The target is the cyclic di-GMP phosphodiesterase response regulator RpfG from Eubacteriales.

Target sequence: MCKQARHCKGGHFITTYQTSYTPFLRLLGEVPKEYIGHTQHFQSLVYHLLLWTRERGLLGDMPEDEIGLIATLSAYHDIGKTMLRPTLLYKQGPLSPQEFEQLKTHPGWGEFLVDLMIPELRGTTTHRYACEICRWHHERWDGGGYPDGLKGNEIPKYLQVVSLADIYDALVAPRSYKKPIRHRRAANMIAGGECGVFWPPLVTAFAERVSSIQSEVYGEEPDPPEW

Starting minibinder: MGNYKRDKKIFKKFLKAYKKFADGDDSVTYESLFKILREYIKSPEMREIFLKRHAAFLKKGGEEGELTEDEYDDIFEV

Predicted starting complex, target first:
């Protein structure tokens, strides 16, 4: 961690506090990053979105060290994909309904792997956040998500931030198989419900920060308006 | 490497069930696989074996299915 610095280009704010997470690092180190990956900006995105959401009064008085912890743990949200067959995970083109049902098992696998890999952390805040992030990062505000179909206030509010960040990063990131979507367009897609239903106050708060996200998280000049 | 025969038997049970699950067999759920793995993974040593086996599976692209007897023996000898 750069001391108190919000900006640490080329590094993650929290990566210097590592030793308690050695089992996670071992598992991830055995899997190509492209299959559990997100950009180098993802942890910073989660961190900033959590801070801004708290500033709007939407996360109570969540301590900044817990915000940092959630941001760090969010990098592991897709660890359960390591239990899927690579041919399913790497498939080009649309998934069949049966294939999609198998993909939807990765949140449960992720929770299972966290619980299995660090049993010594059971009962701690770290373990709870790691399990929740893995299991529930695909839950959506209207109950249309998975695996449990949690709706509204059943979903921890911070997880709506992680889930929105996951979608946003996927839309704007360069990928080998698609062109990145411009930041404002990605934000409009999320606000328009094209990526599932998120907590409405969060969507409003997020939309107000798109230029800040683009510059402060991704280090990019703002796009010209295309409204 | 105590309990070699028991651990190998349970691990082969997991691999058989996992292949059915991955092939879309509705008779096998991820919850049933979870139960098998929890029975199998009761020690730090077994967690390491699971990690090594699964990494090897992923490196081979997952298309080879079950481990060969030699690969299985290598995992448990490490």
């Amino acid at each position: 961690m750069c001391k108190q610095a919000r900006h640490c280009k080329g590094g993650h704010f929290i990566t210097t506090y590592q030793t308690s997470y050695t089992p996670f690092l071992r598992l991830l180190g055995e899997v190509p990053k492209e299959y559990i990956g997100h950009t180098q900006h993802f942890q910073s995105l989660v961190y900033h979105l959590l801070l801004w959401t708290r500033e709007r009064g939407l996360l109570g008085d969540m301590p900044e060290d817990e915000i940092g912890l959630i941001a760090t743990l969010s990098a592991y949200h897709d660890i359960g994909k390591t239990m899927l067959r690579p041919t399913l995970l790497y498939k080009q083109g649309p998934l069949s309904p049966q294939e999609f049902e198998q993909l939807k098992t990765h949140p449960g696998w992720g929770e299972f792997l966290v619980d299995l890999m660090i049993p010594e952390l059971r009962g701690t805040t770290t373990h709870r956040y790691a399990c929740e992030i893995c299991r529930w990062h695909h839950e959506r505000w209207d109950g249309g998500g998975y695996p449990d179909g949690l709706k509204g206030n059943e979903i921890p509010k911070y997880l709506q931030v992680v889930s929105l960040a996951d979608i946003y990063d996927a839309l704007v990131a360069p990928r080998s198989y698609k062109k990145p979507i411009r930041h404002r367009r990605a934000a409009n897609m999320i606000a328009g419900g094209e990526c599932g239903v998120f907590w409405p106050p969060l969507v409003t708060a997020f939309a107000e920060r798109v230029s800040s996200i683009q510059s402060e998280v991704y280090g990019e000049e703002p796009d010209p308006p295309e409204w | 490497m105590g309990n070699y025969k028991r651990d190998k038997k349970i691990f082969k049970k997991f691999l058989k069930a996992y292949k059915k699950f991955a092939d879309g067999d509705d008779s096998v759920t991820y919850e049933s696989l979870f139960k098998i793995l929890r029975e199998y993974i009761k020690s730090p040593e077994m967690r390491e074996i699971f990690l090594k086996r699964h990494a090897a599976f992923l490196k081979k692209g997952g298309e080879e299915g079950e481990l060969t007897e030699d690969e299985y023996d290598d995992i448990f000898e490490v």

All structures and binding effects here are computer predictions, not measurements.

Q: Binder G62, in helix 3, only grazes target P86. What does G62D do?

A: The modelled interface improves, and this design becomes the parent for further mutations. Aspartate lies against target R85, P86 and T87. Its salt bridge to R85 and hydrogen bonds to T87 probably explain the gain.

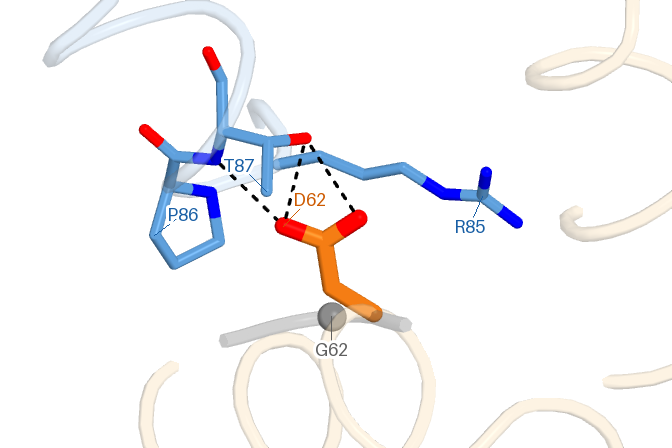
G62D overlaid near target R85, P86 and T87, with the old residue gray, the new one orange and the target blue. Dashes in these pictures mark polar contacts in a single prediction; some don't hold up in repeat predictions, and the text doesn't count them.

Q: Binder I41, in a loop, rests on target L116. How does I41V fare?

A: Predicted affinity is essentially unchanged, and the parent stays. Valine still reaches L116, so the extra methyl group seems dispensable.

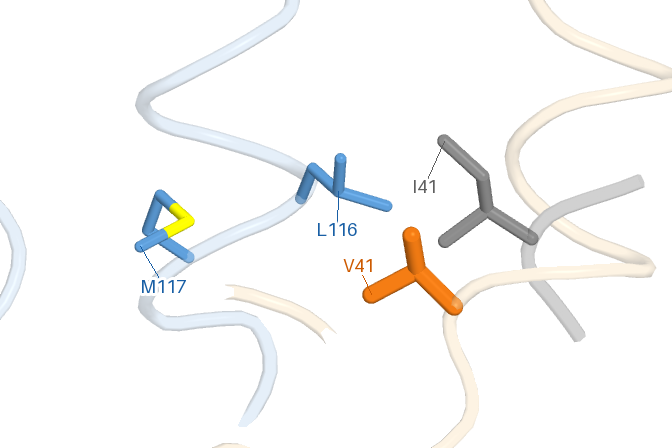
I41V beside target L116 and M117.

Q: Binder F34 in helix 2 covers target G108, W109 and F112, while binder R47 in helix 3 meets target M117 and P119. What follows from F34Q/R47I?

A: The design is predicted to bind far worse and has no reliable placement. Trading an aromatic ring for a polar amide may be costly, but neither mutation is tested alone.

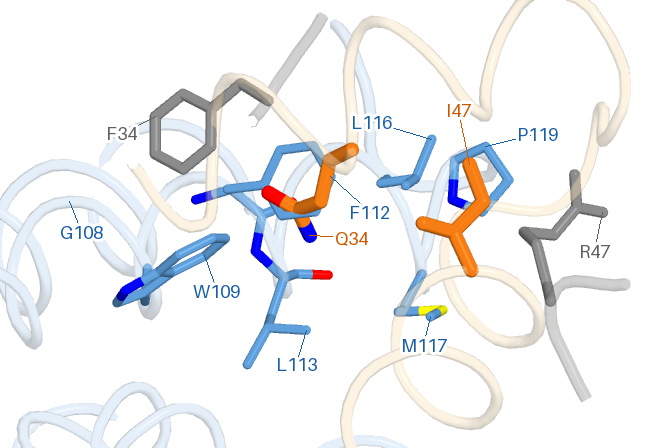
F34Q/R47I superimposed on the parent's pose, near target W109, F112 and M117.

Q: What if the same positions both receive leucine, in F34L/R47L?

A: Predicted affinity again decreases sharply, and the binding mode is uncertain. Hydrophobicity at both sites is apparently not enough.

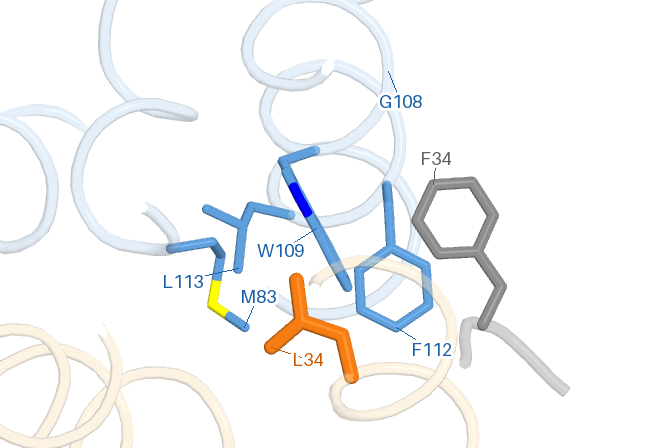
F34L superimposed on the parent's pose, near target G108, W109 and F112.

Q: Binder L37 in helix 2 touches target W109 and F112, and binder A55 in helix 3 touches target E30. What does L37A/A55S do?

A: The modelled interface deteriorates. Serine hydrogen-bonds to E30, but alanine keeps only F112, and binder E48 loses its salt bridge to target R26. These losses may outweigh the new contacts.

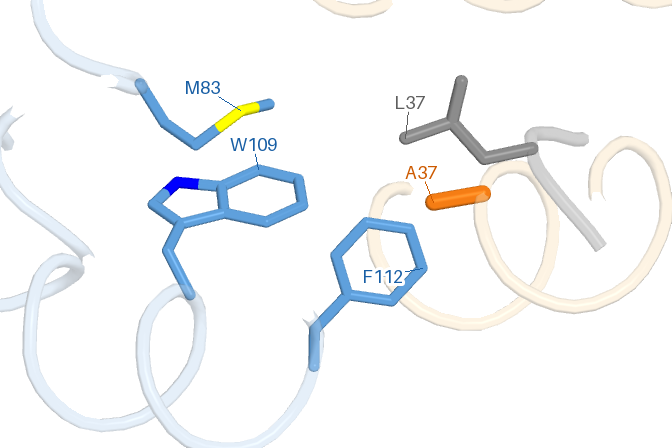
L37A with target M83, W109 and F112.

Q: Binder F50, in helix 3, sits against target M83 and M117. How does F50N fare?

A: It is predicted to be severely damaging, leaving no dependable model of the complex. A small polar amide is probably a poor substitute for a ring beside two methionines.

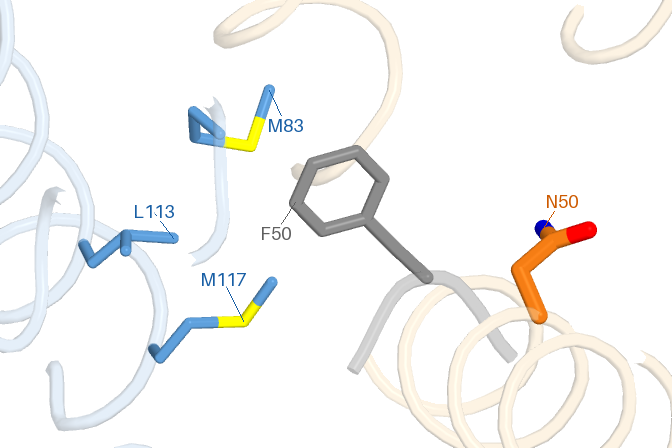
F50N superimposed on the parent's pose, near target M83, L113 and M117.

Q: Binder Y30, in helix 2, lies along target T105, G108 and W109. What happens with Y30F/F50L, which also replaces the ring beside those methionines?

A: Predicted affinity decreases. F30 keeps the same neighbors, whereas L50 only brushes target F112 and M117. Looser packing at 50 is a plausible cause, though the missing hydroxyl may contribute.

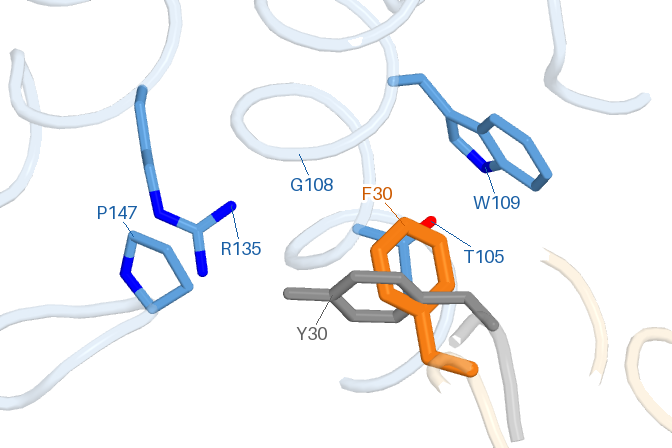
Y30F with target T105, G108 and W109.

Q: Binder R38 in helix 2 leans on target F112, while binder H54 in helix 3 touches target M83 and hydrogen-bonds to T82. What about R38Y/H54N?

A: This design is predicted to bind much worse. Its position on the target is unclear, so contacts cannot show which mutation is responsible.

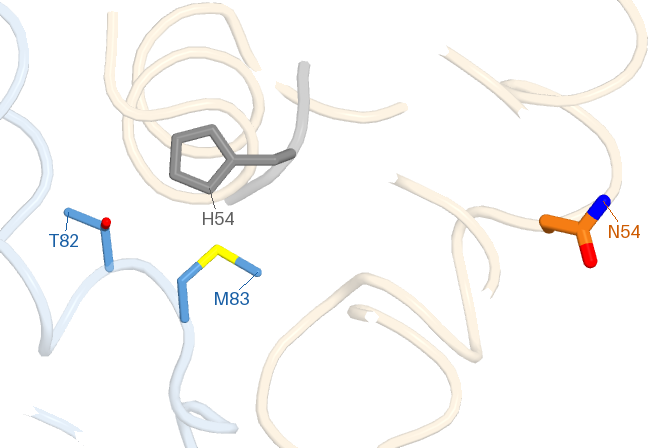
H54N superimposed on the parent's pose, near target T82 and M83.

Q: Binder R47 contacts target M117 and P119. What does R47V do alone?

A: Predicted affinity increases greatly, making this the new parent. Valine nestles against target L116 and M117, and binder F14 and Y18 gain contact with target W109. A compact, uncharged side chain seems to suit this nonpolar patch, which casts suspicion on losing F34 in the earlier pairs.

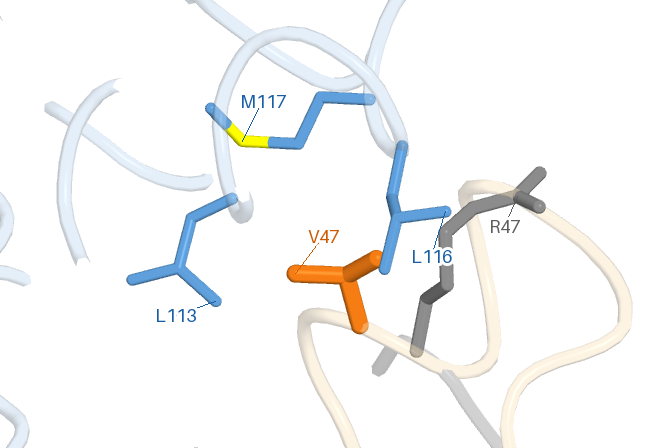
R47V overlaid near target L113, L116 and M117.

Q: Binder R38 now touches target F112 and forms a salt bridge with D115, near the like-charged R122. Binder P44, in helix 3, meets target M117 and P119. What does R38W/P44W do?

A: The modelled interface deteriorates badly, and no trustworthy arrangement emerges. Two bulky rings may crowd the site, and losing the salt bridge or proline's rigidity could also matter.

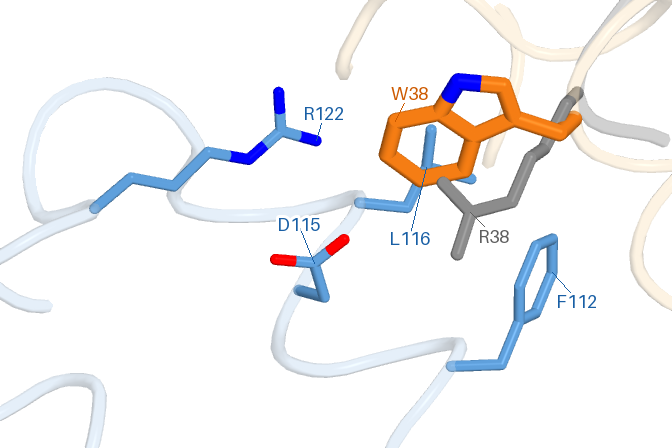
R38W with target F112, D115 and R122.

Q: Binder V47 rests on target L116 and M117. How does V47M compare?

A: It is predicted to bind worse. Methionine additionally reaches target L113, but binder P44 loses target M117 and P119, suggesting that the longer chain displaces its neighbor.

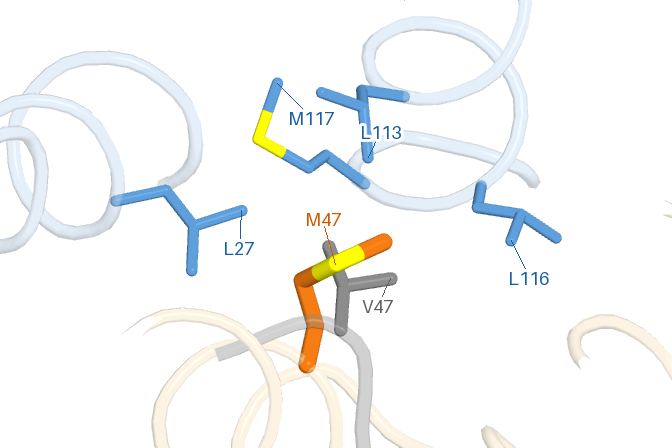
V47M with target L113, L116 and M117.

Q: In the current parent, binder H54 lies against target M83. What follows from H54S?

A: Predicted affinity decreases steeply. Serine scarcely reaches M83, and binder F14 loses that contact too. The position probably needs more bulk.

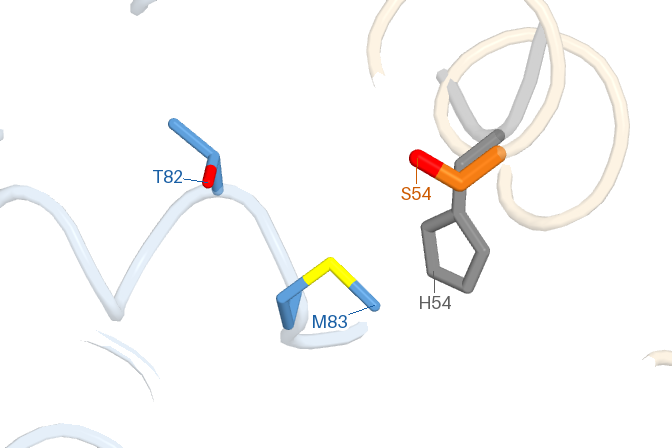
H54S beside target T82 and M83.

Q: Binder L51, in helix 3, contacts target L27 and L113. What does L51F do?

A: It is predicted to be highly damaging. The ring keeps L27 but exchanges L113 for target T82, and binder Y18 no longer packs against target M83. The site seems to fit leucine's shape better.

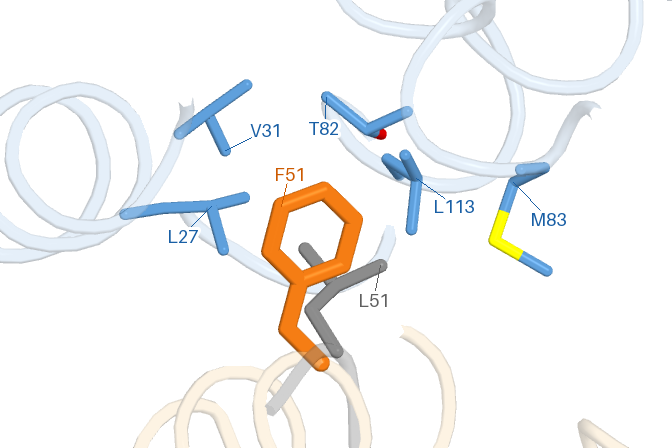
L51F with target L27, T82 and L113.

Q: Binder F21, in helix 1, touches target T105 and makes a backbone hydrogen bond to Q102. How does F21V fare?

A: It is predicted to be tolerated, with no clear gain, so the parent stays. Valine makes no lasting contact, but the backbone of binder A22 bonds to target Q102, perhaps compensating.

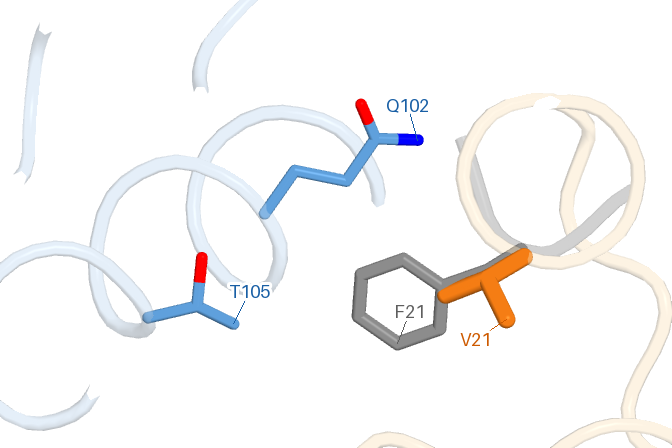
F21V beside target Q102 and T105.

Q: Binder L33, in helix 2, sits on target W109. What happens with L33Y?

A: The modelled interface deteriorates markedly. Tyrosine still meets W109, but binder F14 and Y18 lose their packing against target M83. The larger ring may shift helix 1.

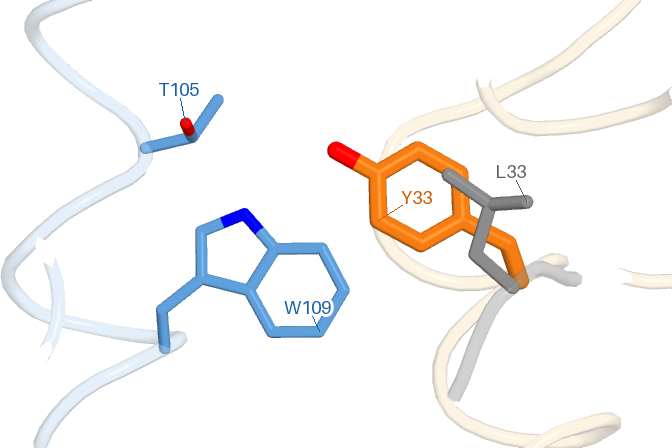
L33Y beside target T105 and W109.

Q: Binder L37 touches target F112, and binder L51 touches target L27 and L113. What about L37D/L51W?

A: The pair is predicted to bind far worse and cannot be placed reliably. A charge beside F112, excess bulk at 51, or both could be responsible.

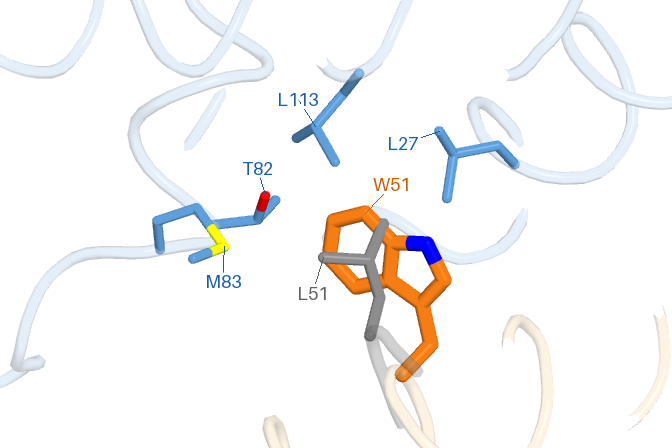
L51W superimposed on the parent's pose, near target L27, T82 and L113.

Q: Binder Y30 lies along target T105, G108 and W109, hydrogen-bonding to their backbone, while binder G61 in helix 3 has no consistent partner. What does Y30Q/G61F do?

A: The pair is predicted to be advantageous and is kept. Glutamine retains the T105 bond and touches G108 and W109. F61 settles against target R85, whose salt bridge passes from binder D23 to D62. A better grip on R85 may help, but neither mutation is isolated.

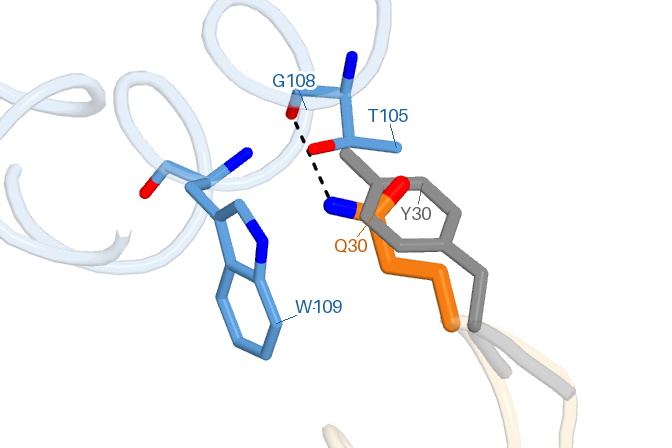
Y30Q with target T105, G108 and W109.

The best design overall carries Y30Q/R47V/G61F/G62D and is predicted to bind far better than the start: MGNYKRDKKIFKKFLKAYKKFADGDDSVTQESLFKILREYIKSPEMVEIFLKRHAAFLKKFDEEGELTEDEYDDIFEV

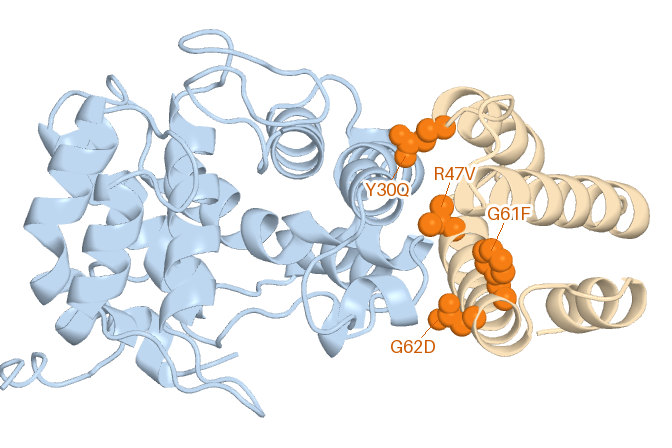
The final complex, with the target pale blue, the binder pale orange and the mutated side chains as orange spheres.

The predictions favor a closely fitted nonpolar core. Binder L33, F34 and L37 cover target W109 and F112, while the rings of binder F14, Y18, F50 and H54 gather around target M83. Near target L113, L116 and M117, they favor compact valine at binder position 47 and leucine at 51. Around target R85 and T87, they favor aspartate at binder position 62, with phenylalanine at 61 supported only together with glutamine at 30.

Valine is predicted to be tolerated at binder positions 21 and 41. The predictions argue against small polar residues at 50 and 54, aromatic rings at 33 and 51, and long side chains at 47. Replacing binder F34, L37 or R38 also looks risky, although that evidence comes only from paired mutations.